Designing an antibody Fv against a DUF7674 protein

The target is a DUF7674 domain-containing protein from Hyphomicrobiales, or possibly one domain of it, with this sequence: MITRSDMILLLIAADPSLEPQWRLFQEEWADDPEPPLYIALGGLAHHVAGKLERGDTDLMPAIFAVVERWLADGDPYVQNAAAAGFLEGLQNHALNSAVELSSFHQWLGPMSLRAWNSLDAAWGQGLDNPS

Its site is mostly helical, with some loop residues. The binder is an antibody Fv, a pair of heavy and light variable domains, and starts as: VH: QVQLTESGPGLVAPSQSLSITCTVSGFSLSTSRIHWVRQPPGKGLEWLVVIFEDGGAAYNSALKSRLSISKDNSKSQVFLKMNSLQTDDTAMYYCARLIAMKYWGQGTTLTVSS VL: DIELTQSPATLSVTPGDSVSLSCRASQSIGFSLHWYQQKSHESPRLLIKYAKFSMSGIPSRFSGSGSGTDFTLSINSVETEDFGMYFCQQSYDNPYTFGGGTKLEIK

Here is the predicted structure of the unmutated complex.
């Protein structure tokens, strides 16, 4: 079972270019005993969507394999942060840019696609943070 | 103890150039980013630029042609330069640390007047 | 650039009143919205980061809420020391931008 302590490390292993943003989150939240990982994941999603805009997609399969693992093997915190932080962060970026929402579909596994579609259906209500 | 202190010339004539320095202590510039923000008298806050940990920068697009930023990690100093000063560049200039800017210097006043 | 619209521009209240300050973003910024207090002749003070997370040492009467485009700073039972300017700031994308501010003043 994937817990909040392992969640981000799995993503950095898939794409090491994410590590600088993770270190900045840790510094910004150093005084907080339980930093809200969905905030970190929203920022990391913004970075990943930026890579798509630049055509830097070589690591997308590895990144989205981690997202699928989070949803399949994560505890309730990890599953919620994967959806409300990372997947919703990608949707936010696409809605504010030229990136089509469908651009990510080729990498979404079954669990990820279900969560993605559930977020689309609920976008008018929003997903609250998982705190 | 995290501290940031701005220093600059105070009074500058129009069309001249500004150089102001942010001196920091209590953290390393090699692992932290520094923002510059200005505030004209009686007005709101305007973000100018950030210098990243690796020395890269991102600028306010409206001012980009007149701004440059650099740093010296060993001296714990960040340098802001602004060319072609105009009277509407009169403001308090602050440096600040972190993305949500928890740490601010006391500011340094720049007056652009003939 | 992401515009932040703060309203109202001025709030005139009596100590003890509860108030809400609004910040609206021109596009969704998730939770990347921060609130600052600025008193005369002082540097801004970070009150709330990421919409709802109070900084250490901030009185509990201050709270933040919202996500996406609509954000609120609430002050329950305003005290005389709370009068001053309040700014919101986004860190979702460069250039970072500030709202125009709300002045909280004594009625």
């Amino acid at each position: 079972m994937i817990t909040r302590s392992d969640m981000i490390l799995l993503l950095i292993a898939a794409d090491p270019s994410l590590e600088p943003q993770w270190r900045l989150f840790q510094e910004e939240w150093a005084d907080d005993p339980e930093p809200p990982l969905y905030i970190a994941l929203g920022g990391l999603a913004h970075h990943v969507a930026g890579k798509l805009e630049r055509g830097d997609t070589d690591l997308m399969p590895a990144i989205f394999a981690v997202v699928e693992r989070w949803l399949a093997d994560g505890d309730p915190y990890v599953q919620n942060a994967a959806a409300a932080g990372f997947l919703e962060g990608l949707q936010n970026h696409a809605l504010n840019s030229a990136v089509e929402l469908s651009s990510f579909h080729q990498w979404l596994g079954p669990m990820s696609l279900r969560a993605w579609n559930s977020l689309d259906a609920a976008w008018g209500q929003g997903l609250d943070n998982p705190s | 103890q995290v501290q940031l202190t701005e220093s600059g010339p105070g009074l500058v004539a129009p069309s001249q150039s500004l150089s102001i320095t942010c001196t920091v202590s209590g953290f390393s510039l090699s692992t932290s980013r520094i923002h510059w923000v200005r505030q004209p008298p009686g007005k709101g806050l305007e973000w100018l630029v950030v210098i990243f940990e690796d020395g890269g920068a991102a600028y306010n697009s409206a001012l980009k042609s007149r701004l440059s930023i650099s740093k010296d990690n060993s001296k714990s100093q960040v340098f802001l330069k602004m060319n072609s000063l105009q009277t509407d560049d009169t403001a308090m200039y602050y440096c600040a640390r972190l993305i949500a800017m928890k740490y601010w210097g006391q500011g340094t006043t720049l007056t652009v007047s003939s | 650039d992401i515009e932040l619209t703060q309203s109202p521009a001025t709030l005139s209240v009596t100590p003890g009143d509860s108030v809400s300050l609004s910040c609206r973003a021109s596009q969704s910024i998730g939770f990347s919205l921060h609130w600052y207090q600025q008193k005369s002749h002082e540097s801004p003070r970070l009150l709330i980061k990421y919409a709802k997370f109070s900084m250490s040492g901030i009185p509990s009467r201050f709270s933040g809420s919202g996500s996406g485009t609509d954000f609120t700073l609430s002050i329950n039972s305003v005290e005389t020391e709370d009068f001053g300017m309040y700014f919101c700031q986004q860190s979702y994308d460069n250039p970072y931008t500030f709202g125009g501010g709300t002045k909280l003043e004594i009625k």

Binder residues carry H: for the heavy chain or L: for the light chain, and target residues have no prefix. Numbering is sequential along each chain, with no antibody scheme applied. Every structure here is computed, and every binding outcome is inferred from those structures without any measurement.

At the start, the heavy chain meets L24 and the acidic E27, E28 and D31. The light chain also reaches E28, along with W29, D32, P36, Y38, I39, H46, N92 and N96. Each variant is made from the working design, meaning the best so far, and compared with it.

If L:F53V were adopted, would it be worth keeping? No, predicted binding declines sharply. In CDR-L2, L:F53 rests against W29 and P36, whereas the valine variant has no reliable pose from which to read contacts. Valine is hydrophobic too, but is probably too short to replace a flat ring against tryptophan and proline. The starting sequence remains the working design.

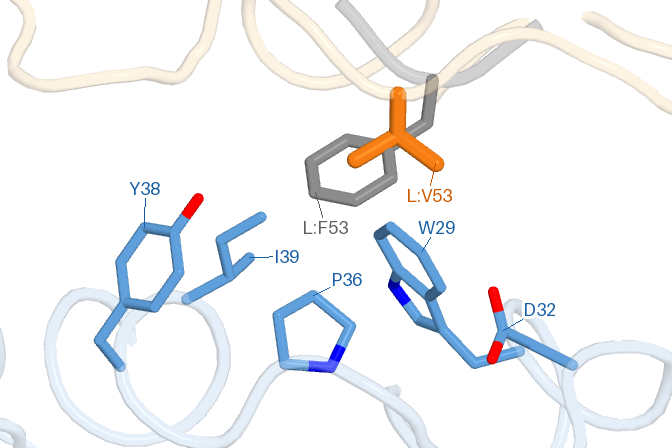
The L:F53V swap, with the old side chain in gray, the new one in orange, and target residues including W29 and P36 in blue. Each close-up shows one of several predicted models, with close polar atoms joined by dashes; only those that persist from model to model count as bonds in the text.

Suppose someone swaps in H:L98K. Would that be an upgrade for binding? Yes, a predicted upgrade. The leucine in CDR-H3 simply lies against E27. Lysine forms a salt bridge with E27, hydrogen bonds to its backbone and touches E28. Elsewhere, H:I99 gains contact with E28 and H:E53 loses contact with L24. A long, positive side chain seems to suit this acidic stretch better than a hydrocarbon does. H:L98K joins the working design.

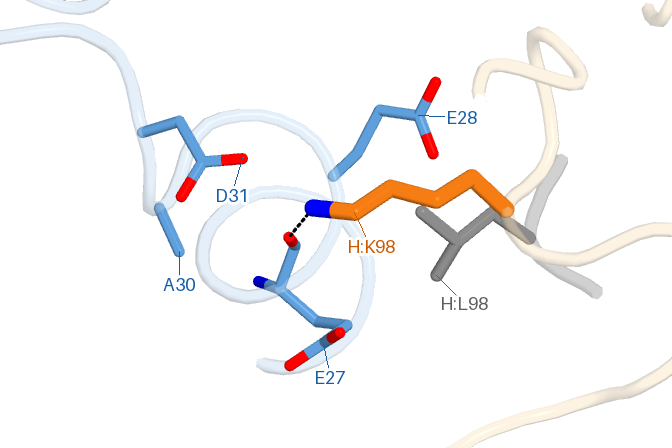
The H:L98K swap beside target residues E27, E28, A30 and D31.

What does H:Y103N do to affinity for the target? It leaves predicted affinity about the same. H:Y103, at the end of CDR-H3, hydrogen bonds to D31, while the shorter asparagine makes no lasting contact with the target. H:K98 also loses its salt bridge to E27 and its packing against E28. The contacts do not explain why these losses cost so little. The tyrosine stays.

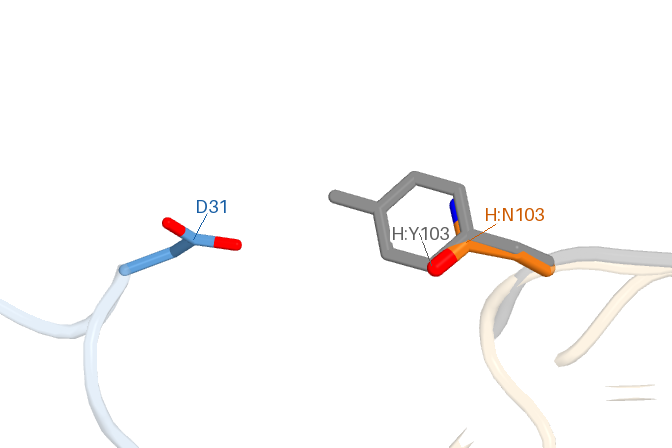
The H:Y103N swap with target residue D31.

What is the expected outcome of H:A100D relative to the working design? Binding is likely to be severely impaired. H:A100 in CDR-H3 hydrogen bonds to E28 through its backbone, and with aspartate there, no dependable complex is predicted. A plausible cause is that the swap puts a negative charge right beside a negative target residue, though the added bulk may also matter. The swap is dropped.

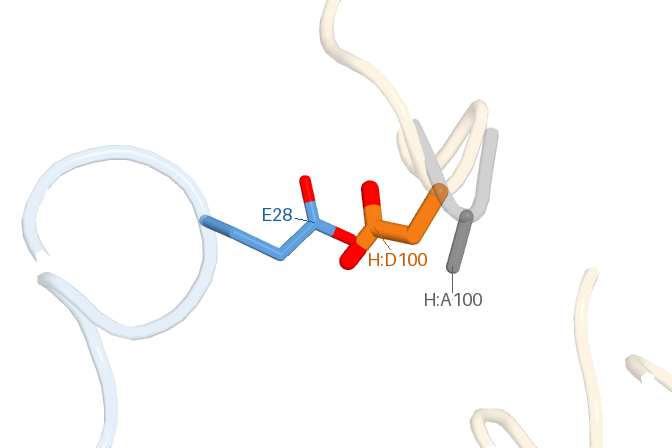
The H:A100D variant laid onto the earlier design's pose, with target residue E28.

How would you characterise the binding outcome of L:Q27Y? Modelled binding is essentially unchanged. Glutamine and tyrosine both lean on N96 from this CDR-L1 position, and neighbouring L:S28 gains a backbone hydrogen bond to N92. The ring apparently offers N96 little that glutamine does not already supply. The working design keeps its glutamine.

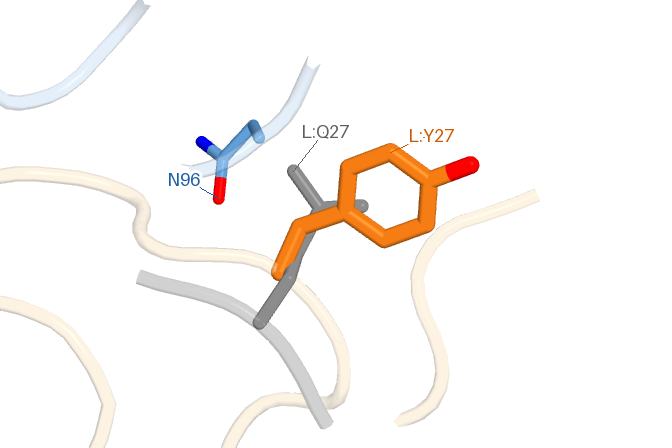
The L:Q27Y swap with target residue N96.

Should you worry that L:S28L might wreck binding? No, it is predicted to enhance it. The CDR-L1 serine hydrogen bonds to N92 and, through its backbone, to N96. Leucine gives up the side-chain bond, keeps the backbone bond to N96 and settles against L95. Bringing two nonpolar side chains together is probably worth more here than a polar bond for which water competes. L:S28L is carried forward alongside H:L98K.

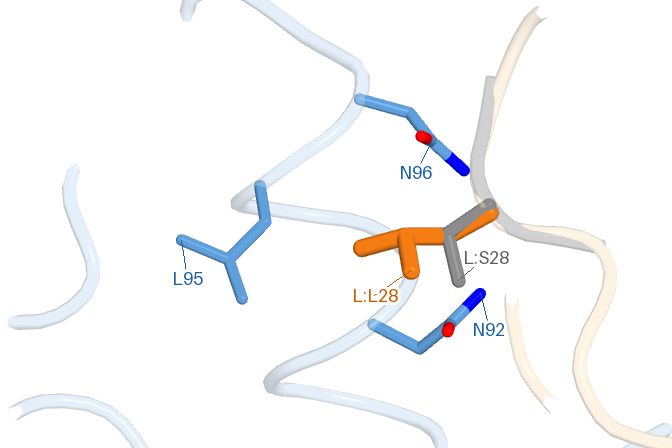
The L:S28L swap among target residues N92, L95 and N96.

Would L:F53R be worth keeping for binding purposes? No, computed binding declines with it. In the current working design, L:F53 touches W29, P36 and Y38. Arginine holds on to W29 and P36, loses Y38, and adds a salt bridge to D32 and a hydrogen bond to the E34 backbone. L:F31 also picks up N129. Arginine's long stem may stand in for the ring better than valine can, but the new polar contacts do not seem to repay the lost aromatic packing. Phenylalanine stays.

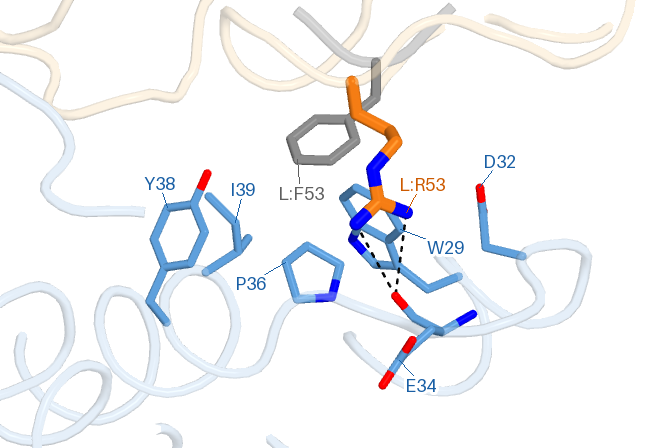
The L:F53R swap with target residues including W29, D32, E34, P36 and Y38.

Suppose H:I99Y, L:F31I and L:F53D go in together. Would that be an upgrade? No, a large downgrade in predicted binding. Beforehand, H:I99 in CDR-H3 touches L24 and E28 and bonds to E28 through its backbone, L:F31 in CDR-L1 lies against Y38 and I39, and L:F53 covers W29, P36 and Y38. Afterwards, the binder cannot be placed on the target with confidence.

The swaps enlarge one side chain, remove a ring from another and put an acid near D32. L:F53D is a reasonable suspect given the other results at that position, but the combination cannot isolate it. None of the three is kept.

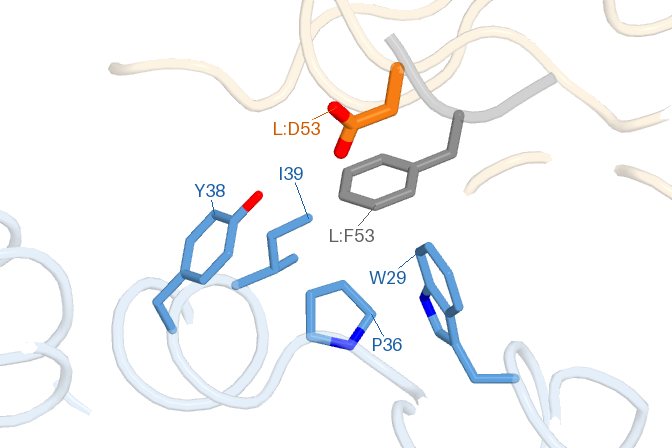
The L:F53D swap with target residues W29, P36, Y38 and I39.

What does H:K102P do to affinity? It lowers the predicted affinity. H:K102 in CDR-H3 forms a salt bridge with D31, whereas proline has no stable contact with the target. H:K98 also loses a hydrogen bond to the E28 backbone. The missing charge is one likely cost, and proline's constrained backbone may also shift the loop. The lysine is retained.

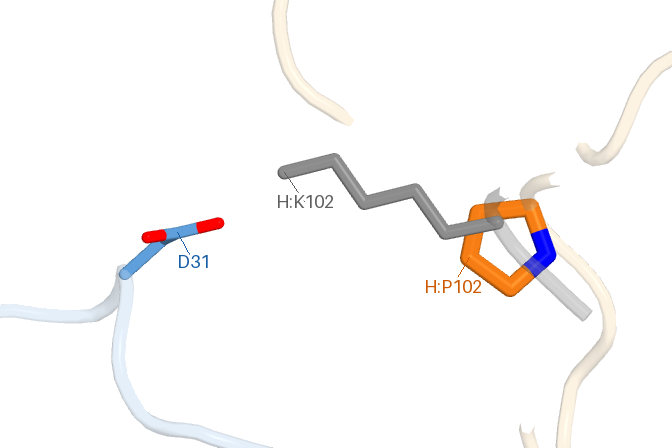
The H:K102P swap with target residue D31.

What outcome is expected from H:A100S, L:Q27L and L:F31Y together? Binding is likely improved relative to the working design. H:S100 keeps alanine's backbone bond to E28 and adds a side-chain hydrogen bond to it. In CDR-L1, L:L27 sits against N96 as glutamine does, and L:Y31 preserves the ring contacts with Y38 and I39. Framework residue L:K49 gains a salt bridge to E28, while H:I99 stops packing against L24 and E28, and L:F53 loses Y38.

A small, neutral hydroxyl plausibly suits E28 where aspartate does not, but no single swap can be credited. All three enter the working design.

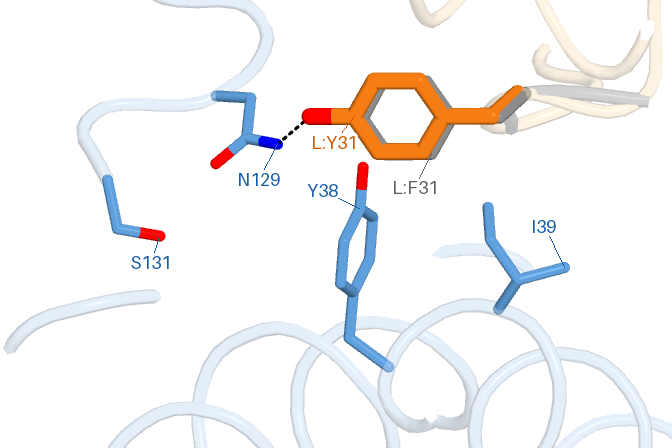
The L:F31Y swap with target residues Y38, I39, N129 and S131.

How would you characterise the outcome of L:Y50N? Predicted binding is impaired. L:Y50 in CDR-L2 spans E28, W29 and I39. Asparagine still meets W29 and I39 but loses E28, and the salt bridge from L:K49 to E28 goes too, although H:I99 regains L24. The smaller, polar side chain probably fills this space less well. The swap is set aside.

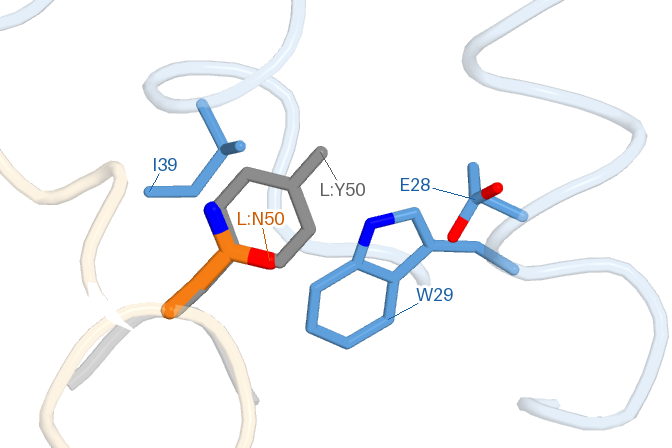
The L:Y50N swap with target residues E28, W29 and I39.

Is there reason to worry about L:Y50P? Yes, binding is predicted to worsen greatly. Where tyrosine lies across E28, W29 and I39, the proline variant yields no trustworthy arrangement of the complex. Proline removes the aromatic surface and restricts the backbone, which may explain why it fares worse than asparagine. The working design is unchanged.

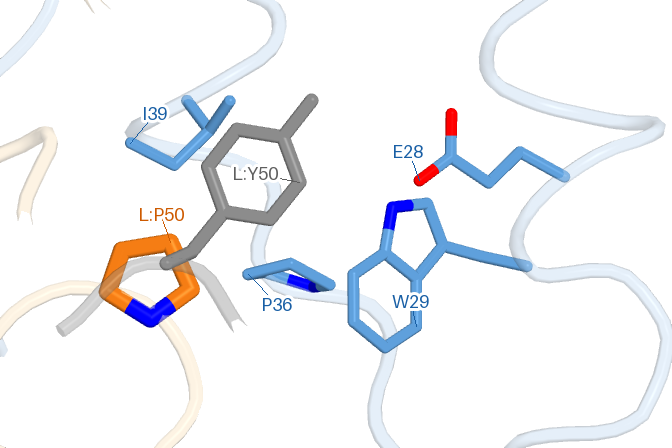
The L:Y50P swap with target residues E28, W29, P36 and I39.

If L:Y50I were adopted, would it be worth keeping? No, modelled binding falls steeply. The pose becomes too uncertain to say what remains of tyrosine's contacts with E28, W29 and I39. Since polar asparagine does less harm, hydrophobicity alone seems insufficient here, and isoleucine's branch close to the backbone may fit poorly. Tyrosine stays.

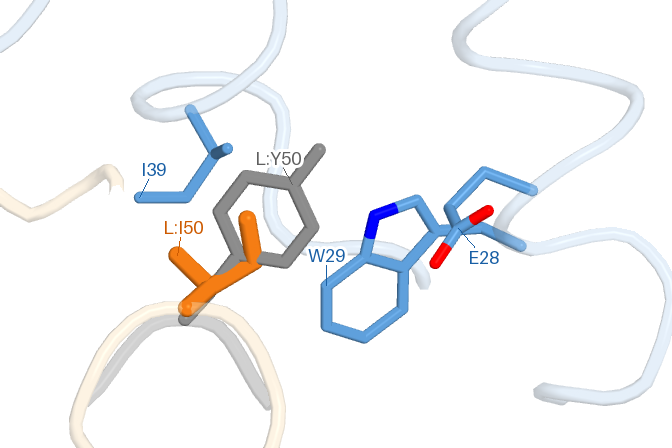
The L:Y50I swap with target residues E28, W29 and I39.

Suppose someone swaps in L:I29W. Is that an upgrade? No, it is a major downgrade in computed binding. L:I29 in CDR-L1 only grazes N92, yet the tryptophan variant has no convincing bound pose. So faint a contact does not explain the result. This position often points inward to support the loop, so a bulky ring may distort CDR-L1 or crowd the target. The swap is discarded.

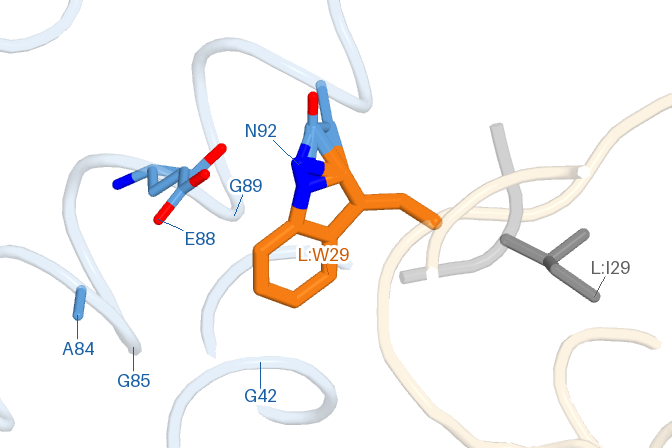
The L:I29W swap with target residues including G85, E88, G89 and N92.

What does L:Y50F do to affinity for the target? It is predicted to lower it. Phenylalanine touches E28, W29 and I39 just as tyrosine does, so the contacts leave the drop unexplained. Only the hydroxyl is missing. L:Y50 hydrogen bonds to E28 in the starting design, which hints at a polar role, but that bond is not evident in the working design. Tyrosine is kept.

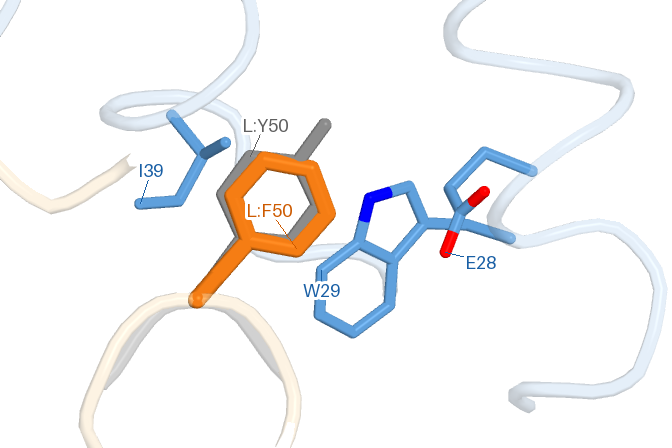
The L:Y50F swap with target residues E28, W29 and I39.

The best design overall carries H:L98K, H:A100S, L:Q27L, L:S28L and L:F31Y. It is predicted to bind far better than the start, and its interface is modelled with confidence. Its sequence is: VH: QVQLTESGPGLVAPSQSLSITCTVSGFSLSTSRIHWVRQPPGKGLEWLVVIFEDGGAAYNSALKSRLSISKDNSKSQVFLKMNSLQTDDTAMYYCARKISMKYWGQGTTLTVSS VL: DIELTQSPATLSVTPGDSVSLSCRASLLIGYSLHWYQQKSHESPRLLIKYAKFSMSGIPSRFSGSGSGTDFTLSINSVETEDFGMYFCQQSYDNPYTFGGGTKLEIK

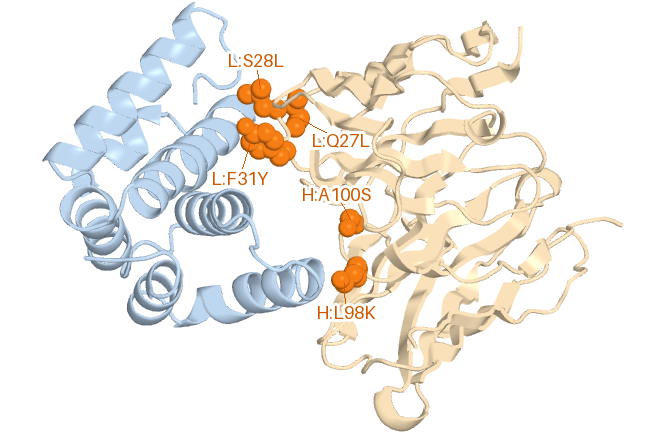
The whole final complex, with the target in pale blue, the binder in pale orange and the side chains that differ from the start as orange spheres.

Against the acidic E27, E28, D31 and D32, the predictions favor positive charges and hydrogen bond donors. Lysine is preferred to leucine at H:98 and to proline at H:102, with H:R97 and L:K49 supplying further salt bridges. H:100 suits a small, neutral residue, either alanine or serine.

Against W29, P36, Y38 and I39, they favor aromatic rings: tyrosine specifically at L:50 and phenylalanine at L:53. Either ring makes the contacts at L:31, though that position is never varied alone. Leucine is favored at L:28, where it meets L95 and, in the final design, W123. L:27 and H:103 appear more tolerant.

The predictions argue against an acid at H:100, proline at H:102, tryptophan's bulk at L:29, and giving up the rings at L:50 or L:53, even for another hydrophobic side chain or a new salt bridge.